Q: What are the target and the starting design?

A: The target is a pentapeptide repeat-containing protein from an unclassified Dyella, possibly a single domain of it: MQIDNEVFENCLPKGVSWDEQAFVFCEFRNIVGEGTHISSIFVDCGFDQCDMYWGMFNIATFVGVSFRHCVFRGCLFPDCRFVECRFEACLFTVDSFGAGCDFRDSRWYGCTQDGTHGLSTALVPFASGDGKRARG

The starting design is a 91-residue minibinder: GDDDDLDDEARRALRRRFGGSDPEAMEELEELLARSGDLEEVLEEVIREYPAARELEAALRVIQREEDDPEEVAETFLFILFHFLRAQRRR

Folding the sequences together gives this model.
Amino acid sequence: MQIDNEVFENCLPKGVSWDEQAFVFCEFRNIVGEGTHISSIFVDCGFDQCDMYWGMFNIATFVGVSFRHCVFRGCLFPDCRFVECRFEACLFTVDSFGAGCDFRDSRWYGCTQDGTHGLSTALVPFASGDGKRARG
Amino acid sequence: GDDDDLDDEARRALRRRFGGSDPEAMEELEELLARSGDLEEVLEEVIREYPAARELEAALRVIQREEDDPEEVAETFLFILFHFLRAQRRR
């Protein structure tokens, strides 16, 4: 289902799934999740002050998405695609067992980060390198 | 006109990833590929059916700019289109 121009605060309402949706021009504010499974496409969305513990972003797609002041604790991002995303003041950190976030098989195009920790520049190329990458 | 070598490789890559779990979305994408000459034409057809897909034009341009291998461009963008179409199947 496509969901447009919505603001979600604290949690998704009953009847709205994280799975197999297309969120377009949506804002997600102060979402707190534990063990959340997410397999949607997000287009021109924003995530603000979200805190995800053990999130599973299975084959999730982010196009033109801004992540601001978000914390990801031991989250997995297998086979995700990040296109023209911005990460501002975000933290990618470990769970209570010391296991960090993992981006196995994800691809990144035109992404930038500022004030973000735990997201390697090898995964998110520099802003100056976004238009001049030597590899994909 | 269904002579796109990239279509067969991209289709196989998508099936490998999704295991054919959404055959209706895959069929729709395959029909678009069969009648389109390039990725821009595929996207224009998707936009005609789903106007929100217009927001993916910038993604195609960014991928094309940053990826030198046209097979990788096609695989990545068709992956995105498949995911978008799958979401539309349950309106």
């Amino acid at each position: 289902m496509q969901i447009d121009n919505e603001v979600f605060e604290n949690c998704l309402p009953k009847g709205v799934s994280w799975d197999e949706q297309a969120f377009v021009f949506c804002e997600f504010r102060n979402i707190v999740g534990e063990g959340t499974h997410i397999s949607s496409i997000f287009v021109d969305c924003g995530f603000d002050q979200c805190d995800m513990y053990w999130g599973m972003f299975n084959i999730a797609t982010f196009v033109g998405v801004s992540f601001r002041h978000c914390v990801f604790r031991g989250c997995l991002f297998p086979d995700c695609r990040f296109v023209e995303c911005r990460f501002e003041a975000c933290l990618f950190t470990v769970d209570s067992f010391g296991a960090g976030c993992d981006f196995r098989d994800s691809r990144w195009y035109g992404c930038t980060q500022d004030g973000t920790h735990g997201l390697s520049t090898a995964l998110v190329p520099f802003a100056s390198g976004d238009g001049k990458r030597a590899r994909g | 006109g269904d002579d796109d070598d990239l279509d067969d490789e991209a289709r196989r890559a998508l099936r490998r990833r999704f295991g054919g779990s959404d055959p209706e979305a895959m069929e729709e994408l395959e029909e678009l590929l069969a009648r389109s000459g390039d990725l821009e034409e595929v996207l224009e057809e998707v936009i005609r059916e789903y106007p929100a897909a217009r927001e993916l034009e910038a993604a195609l341009r960014v991928i094309q700019r940053e990826e030198d291998d046209p097979e990788e461009v096609a695989e990545t963008f068709l992956f995105i289109l498949f995911h978008f179409l799958r979401a539309q199947r349950r309106r």

All structures and effects on binding discussed here come from prediction, not laboratory measurement.

Q: How does the binder sit?

A: Its helices 4 and 5 lie across the target's strands. Helix 4 covers target Phe25, Val43, Val63, Val83 and Tyr109, while helix 5 runs from target Arg107 past Ile59 and Ile41 to Met1. Helix 1 reaches target Ile59 and Asp79.

Q: Starting from this as the running best, does the binder mutation Arg90Trp help or hurt?

A: Neither, by prediction. In the binder's terminal loop, arginine only grazes target Met1, and tryptophan grazes Met1 and Glu20. The large ring apparently finds little to settle against, and it is not kept.

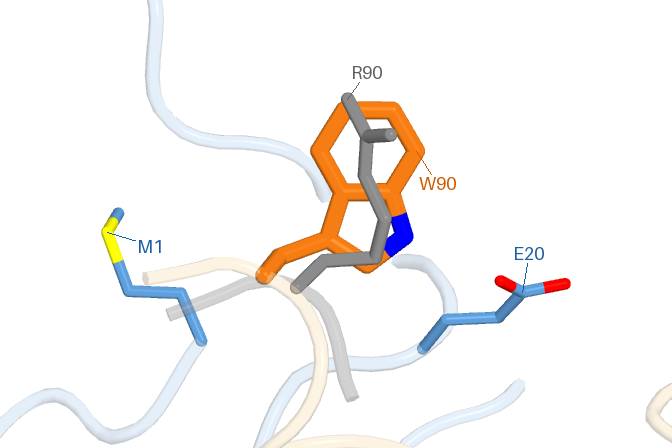
Arg90Trp near target Met1 and Glu20, with the old side chain gray, the new one orange and target residues blue. Each close-up shows one of several predicted models, with close polar atoms joined by dashes; the discussion ignores those that don't recur across predictions.

Q: Do Glu67Ile and Gln88Tyr together reduce binding?

A: Yes, predicted binding falls sharply. The binder's loop residue Glu67 brushes target Tyr109, and Gln88 in helix 5 hydrogen-bonds to target Gln2. The variant cannot be placed reliably, so neither mutation can be singled out, and both are dropped.

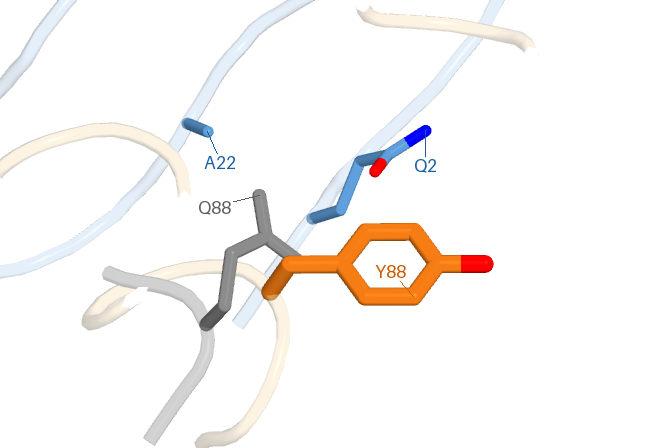
Gln88Tyr with target Gln2 and Ala22.

Q: True or false: Ala59Glu with Ile63Val strengthens binding.

A: False; it is predicted to be far weaker. Both helix 4 residues originally rest on target Val83, with Ile63 also against target Tyr109. No trustworthy pose emerges. Adding charge and removing bulk at a hydrophobic patch may both cost something, and the pair is discarded.

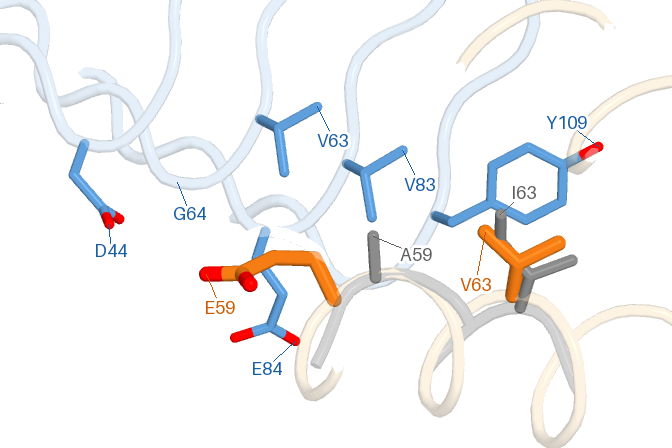
Ala59Glu and Ile63Val with target residues including Val63, Val83 and Tyr109.

Q: With Glu55Val and Ile63Glu, is the binder stronger or weaker?

A: Much weaker in the prediction. In helix 4, Glu55 lies against target Phe25 and Val43, and Ile63 against target Val83 and Tyr109. Neither replacement holds a contact, the binder shifts, and its Leu56 leaves the target's valines. A carboxylate plausibly suits Ile63's greasy site poorly, though the effects are not separable. Neither stays.

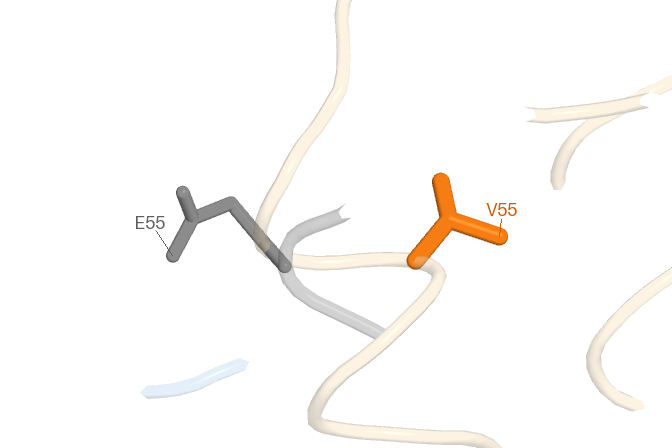
Glu55Val, with the old binder laid onto the new pose and no target residue close enough to draw.

Q: Would Gln88Thr with Arg90Leu make the binder better?

A: Probably not; predicted binding looks unchanged. Threonine in helix 5 still touches target Gln2 without the hydrogen bond, and the loop leucine loses the faint contact with target Met1. That bond seems dispensable here, perhaps offset by binder Phe84 settling on target Ala22. The starting design remains the running best.

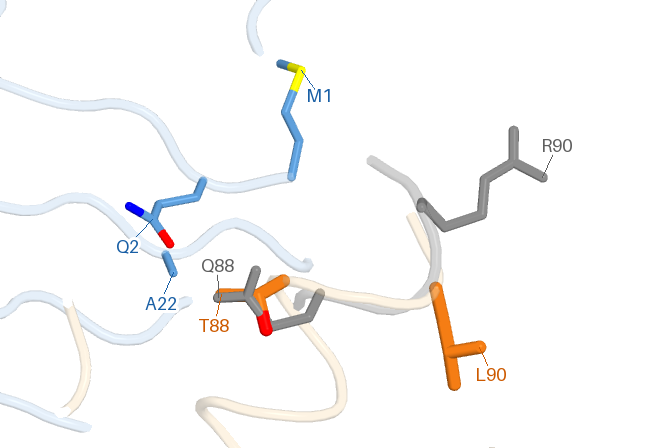
Gln88Thr and Arg90Leu with target Met1, Gln2 and Ala22.

Q: Do Ile63Leu and Ile80Arg help or hurt?

A: They are predicted to hurt badly. Ile63 in helix 4 covers target Val83 and Tyr109, and Ile80 in helix 5 meets target Thr61. The variant has no dependable pose. A long, charged arginine may fit this largely nonpolar face poorly, but the leucine could also contribute. Both are dropped.

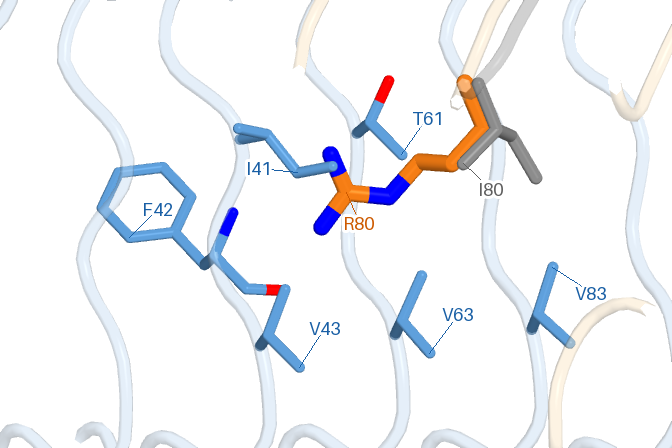
Ile80Arg, laid onto the earlier design's pose, with target residues including Ile41, Thr61 and Val63.

Q: Does Leu56Met reduce binding?

A: No, predicted binding holds. Leucine in helix 4 sits against target Val43 and Val63, whereas methionine only skims those and Ile41. Staying hydrophobic may be enough, and binder Ala52 picks up target Val24. Without a gain, leucine stays.

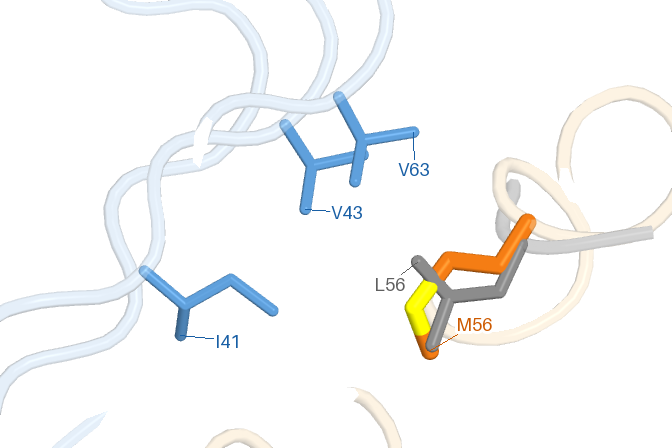
Leu56Met with target Ile41, Val43 and Val63.

Q: True or false: His83Met with Arg90Lys strengthens binding.

A: True, predicted binding improves. Histidine in helix 5 touches target Ile41 and Ile59 and hydrogen-bonds to the latter's backbone. Methionine gives up that bond but keeps both contacts and adds target Ser40; a flexible, nonpolar chain may suit the isoleucines. In the loop, lysine forms a salt bridge with target Glu20 where arginine only grazed Met1. Binder Arg86 also bonds to target Ser39's backbone. The credit cannot be divided, and both mutations enter the running best.

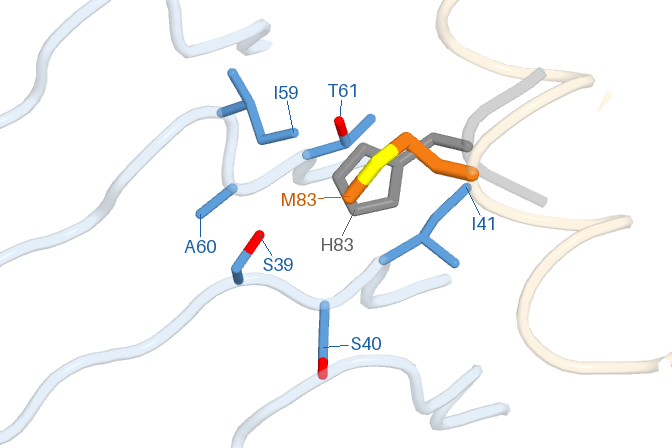
His83Met with target residues including Ser40, Ile41 and Ile59.

Q: Would you call the result of Glu67Gln and Phe84Ser stronger or weaker?

A: Weaker, as modelled. The binder's loop residue Glu67 now hydrogen-bonds to target Tyr109, which glutamine merely brushes. Phe84 in helix 5 lightly touches target Gln2, Ala22 and Ile41, while serine reaches only Ile41. Bonds to target Gly110 and Arg107 also disappear. Lost charge or lost bulk could be responsible, and neither mutation is kept.

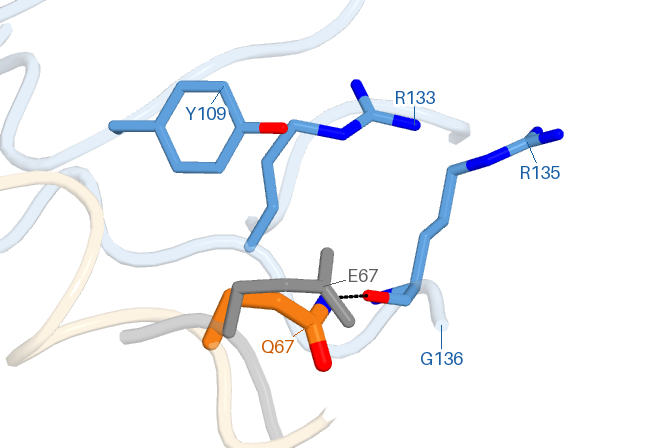
Glu67Gln with target Tyr109, Arg133, Arg135 and Gly136.

Q: Would Glu66Arg with Phe84Asn make the binder better?

A: Probably not; the prediction is far worse. Glu66 in helix 4 lies on target Tyr109 and hydrogen-bonds to Gly110's backbone, but arginine hardly reaches either. Asparagine retains only Phe84's light contact with target Ile41, and helix 4 loses its hold on the target's valines. Charge reversal near the target's basic tail may add to the cost of losing the ring. Both are dropped.

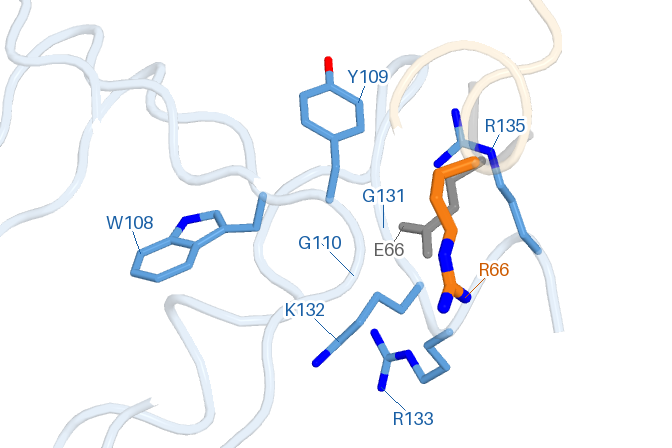
Glu66Arg with target residues including Tyr109, Gly110, Arg133 and Arg135.

Q: Does Phe18Tyr help or hurt?

A: Neither, in the prediction. Both rings rest on target Ile59 from helix 1, and the hydroxyl adds a hydrogen bond to target Asp79. That bond may simply replace one to water, and binder Ile80 slips off target Thr61. Phenylalanine stays.

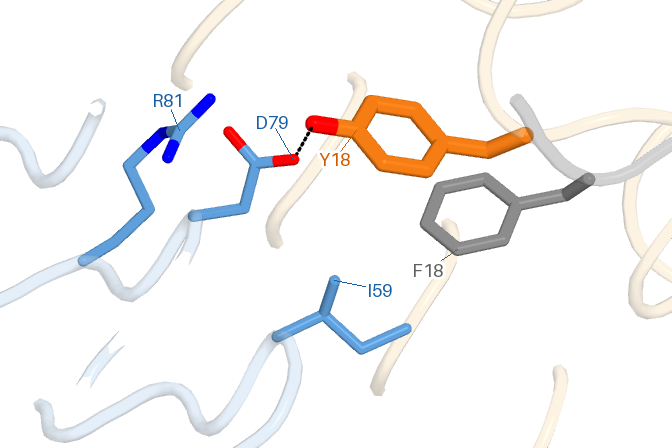
Phe18Tyr with target Ile59, Asp79 and Arg81.

Q: Do Glu55Gln and Leu56Gln reduce binding?

A: Yes, a large drop is predicted. In helix 4, Gln55 keeps target Phe25 but loses Val43, and Gln56 only skims the valines that leucine covers. Methionine's similarly light contact was tolerated, so polarity at binder position 56 is a plausible culprit, though not isolated. Removing the like charge near target Asp44 does not rescue the pair, which is discarded.

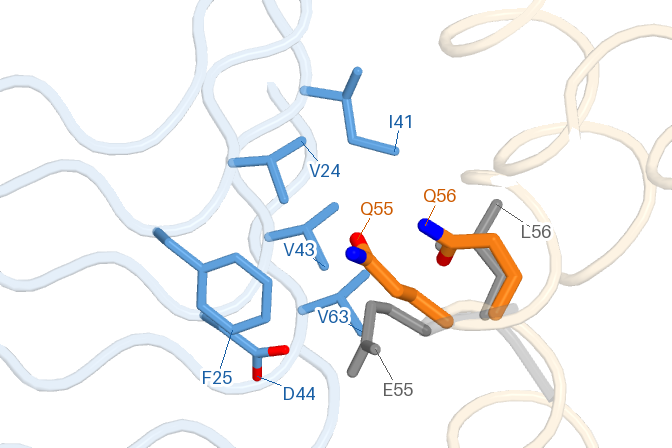
Glu55Gln and Leu56Gln with target residues including Phe25, Val43, Asp44 and Val63.

Q: True or false: Ser21Tyr strengthens binding.

A: True, the prediction improves. Serine in helix 1 has no lasting contact, whereas tyrosine lies against target Ile59 and hydrogen-bonds to target Asn58. Its length and polar tip seem to suit this mixed surface. Binder Arg17 also gains a salt bridge with target Asp105, and binder Phe18 meets target Asp79. Tyr21 joins the running best.

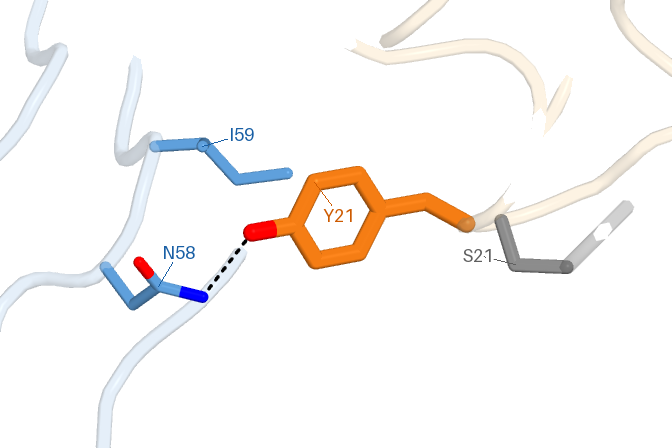
Ser21Tyr with target Asn58 and Ile59.

Q: With Val62Lys and Met83Phe, is the binder stronger or weaker?

A: Far weaker, by prediction. Lysine in helix 4 keeps valine's contacts with target Val83, Glu84 and Tyr109 and adds Gly110, but makes no salt bridge. Phenylalanine in helix 5 keeps target Ile59 and loses Ser40 and Ile41. Helix 1's new bonds vanish too. Either a sheltered charge or a bulky ring might unsettle the fit, and neither is kept.

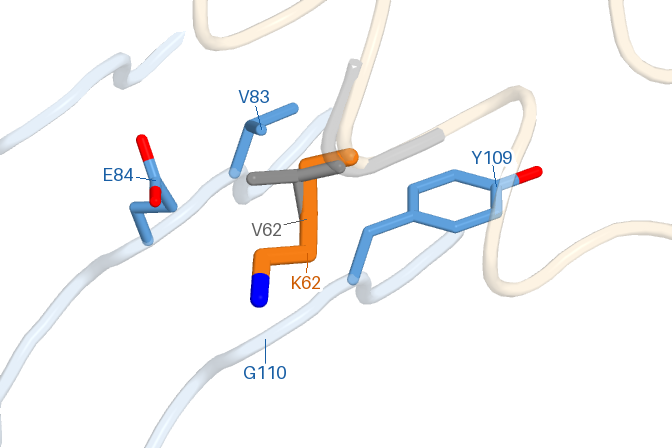
Val62Lys with target Val83, Glu84, Tyr109 and Gly110.

Q: Would Arg17Val make the binder better?

A: Probably not; predicted binding looks worse. From helix 1, arginine forms salt bridges with target Asp79 and Asp105, while the short, neutral valine just grazes target Ile59. Those bridges apparently outweigh the repulsion from nearby target Arg107, so arginine stays.

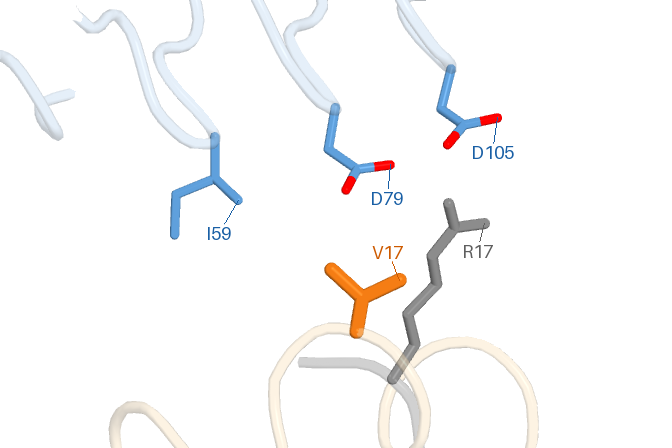
Arg17Val with target Ile59, Asp79 and Asp105.

Q: Does Gln88Asp help or hurt?

A: It is predicted to hurt. Glutamine in helix 5 hydrogen-bonds to target Gln2, whereas aspartate only brushes target Met1. The earlier threonine variant lost that bond without harm, so the trouble may be the added charge or leaving Gln2 altogether. Glutamine stays.

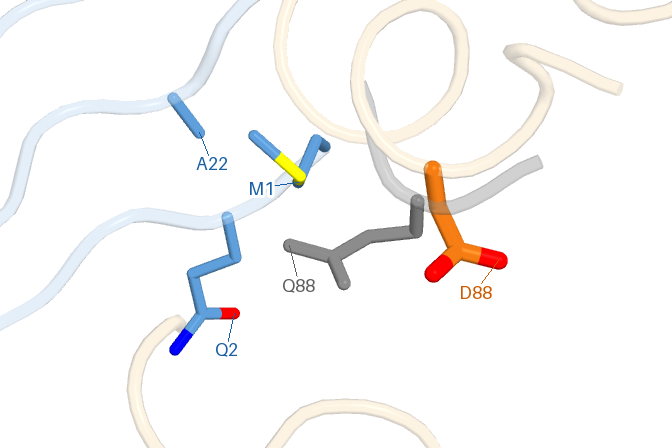
Gln88Asp with target Met1, Gln2 and Ala22.

Q: Does Phe79Leu reduce binding?

A: No, binding is expected to hold. Phenylalanine in helix 5 spans target Ile59 and Arg81, and leucine keeps only Arg81. Binder Thr76 and Ile80 gain packing against target Arg81 and Thr61, which may compensate. The running best is unchanged.

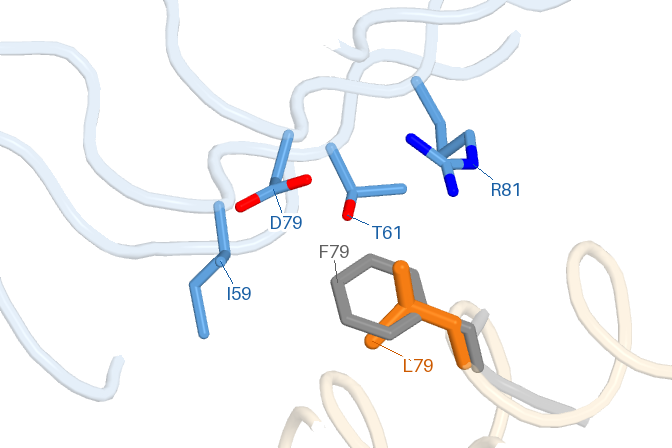
Phe79Leu with target Ile59, Thr61, Asp79 and Arg81.

Q: True or false: Phe84Tyr strengthens binding.

A: False; predicted binding is essentially unchanged. Tyrosine turns light helix 5 contacts into a hydrogen bond with target Gln2 and firmer packing on Ala22. Helix 4 meanwhile loses contacts with target Val43 and Val83, possibly cancelling the gain. Phenylalanine stays.

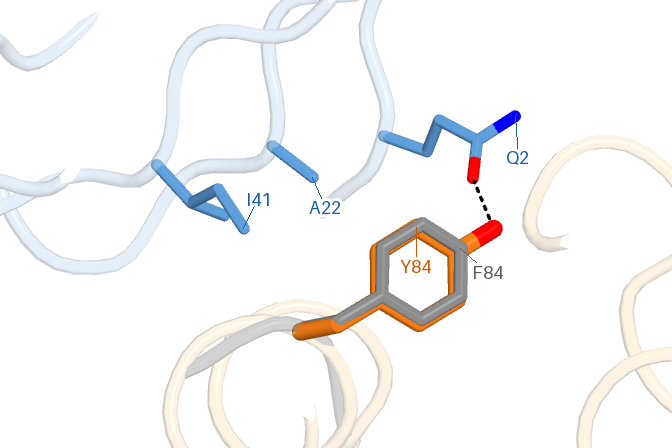
Phe84Tyr with target Gln2, Ala22 and Ile41.

Q: Which design is best overall?

A: The one carrying Ser21Tyr, His83Met and Arg90Lys. It is predicted to bind far better than the start, with a confidently modelled interface: GDDDDLDDEARRALRRRFGGYDPEAMEELEELLARSGDLEEVLEEVIREYPAARELEAALRVIQREEDDPEEVAETFLFILFMFLRAQRKR

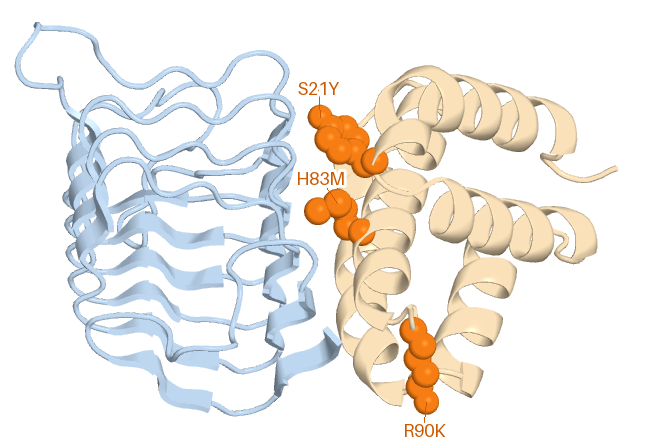
The whole final complex, with the target pale blue, the binder pale orange and side chains that differ from the start as orange spheres.

Q: What does this target want from a binder?

A: The predictions favor a nonpolar center: binder Leu56, Ala59, Val62, Ile63 and Ile80 over the target's valines and Tyr109, and Met83 against target Ile41 and Ile59. Methionine at binder position 56 and leucine at 79 are tolerated, as is either phenylalanine or tyrosine at 18 and 84.

Around the edge, they favor matched polar groups. Binder Tyr21 reaches target Asn58 and Ile59, and binder Arg17 pairs with target Asp79 and Asp105. Binder Glu66 and Glu67 meet target Gly110 and Tyr109, while binder Glu72 and Glu75 pair with target Arg107. A basic tail faces target Glu20, although the final model makes that bridge through binder Arg91 rather than Lys90.

The clearest things to avoid are valine at binder position 17 and aspartate at 88. Charged or polar residues in the center, and small polar ones at 84, also look unfavorable, though that evidence comes only from paired mutations.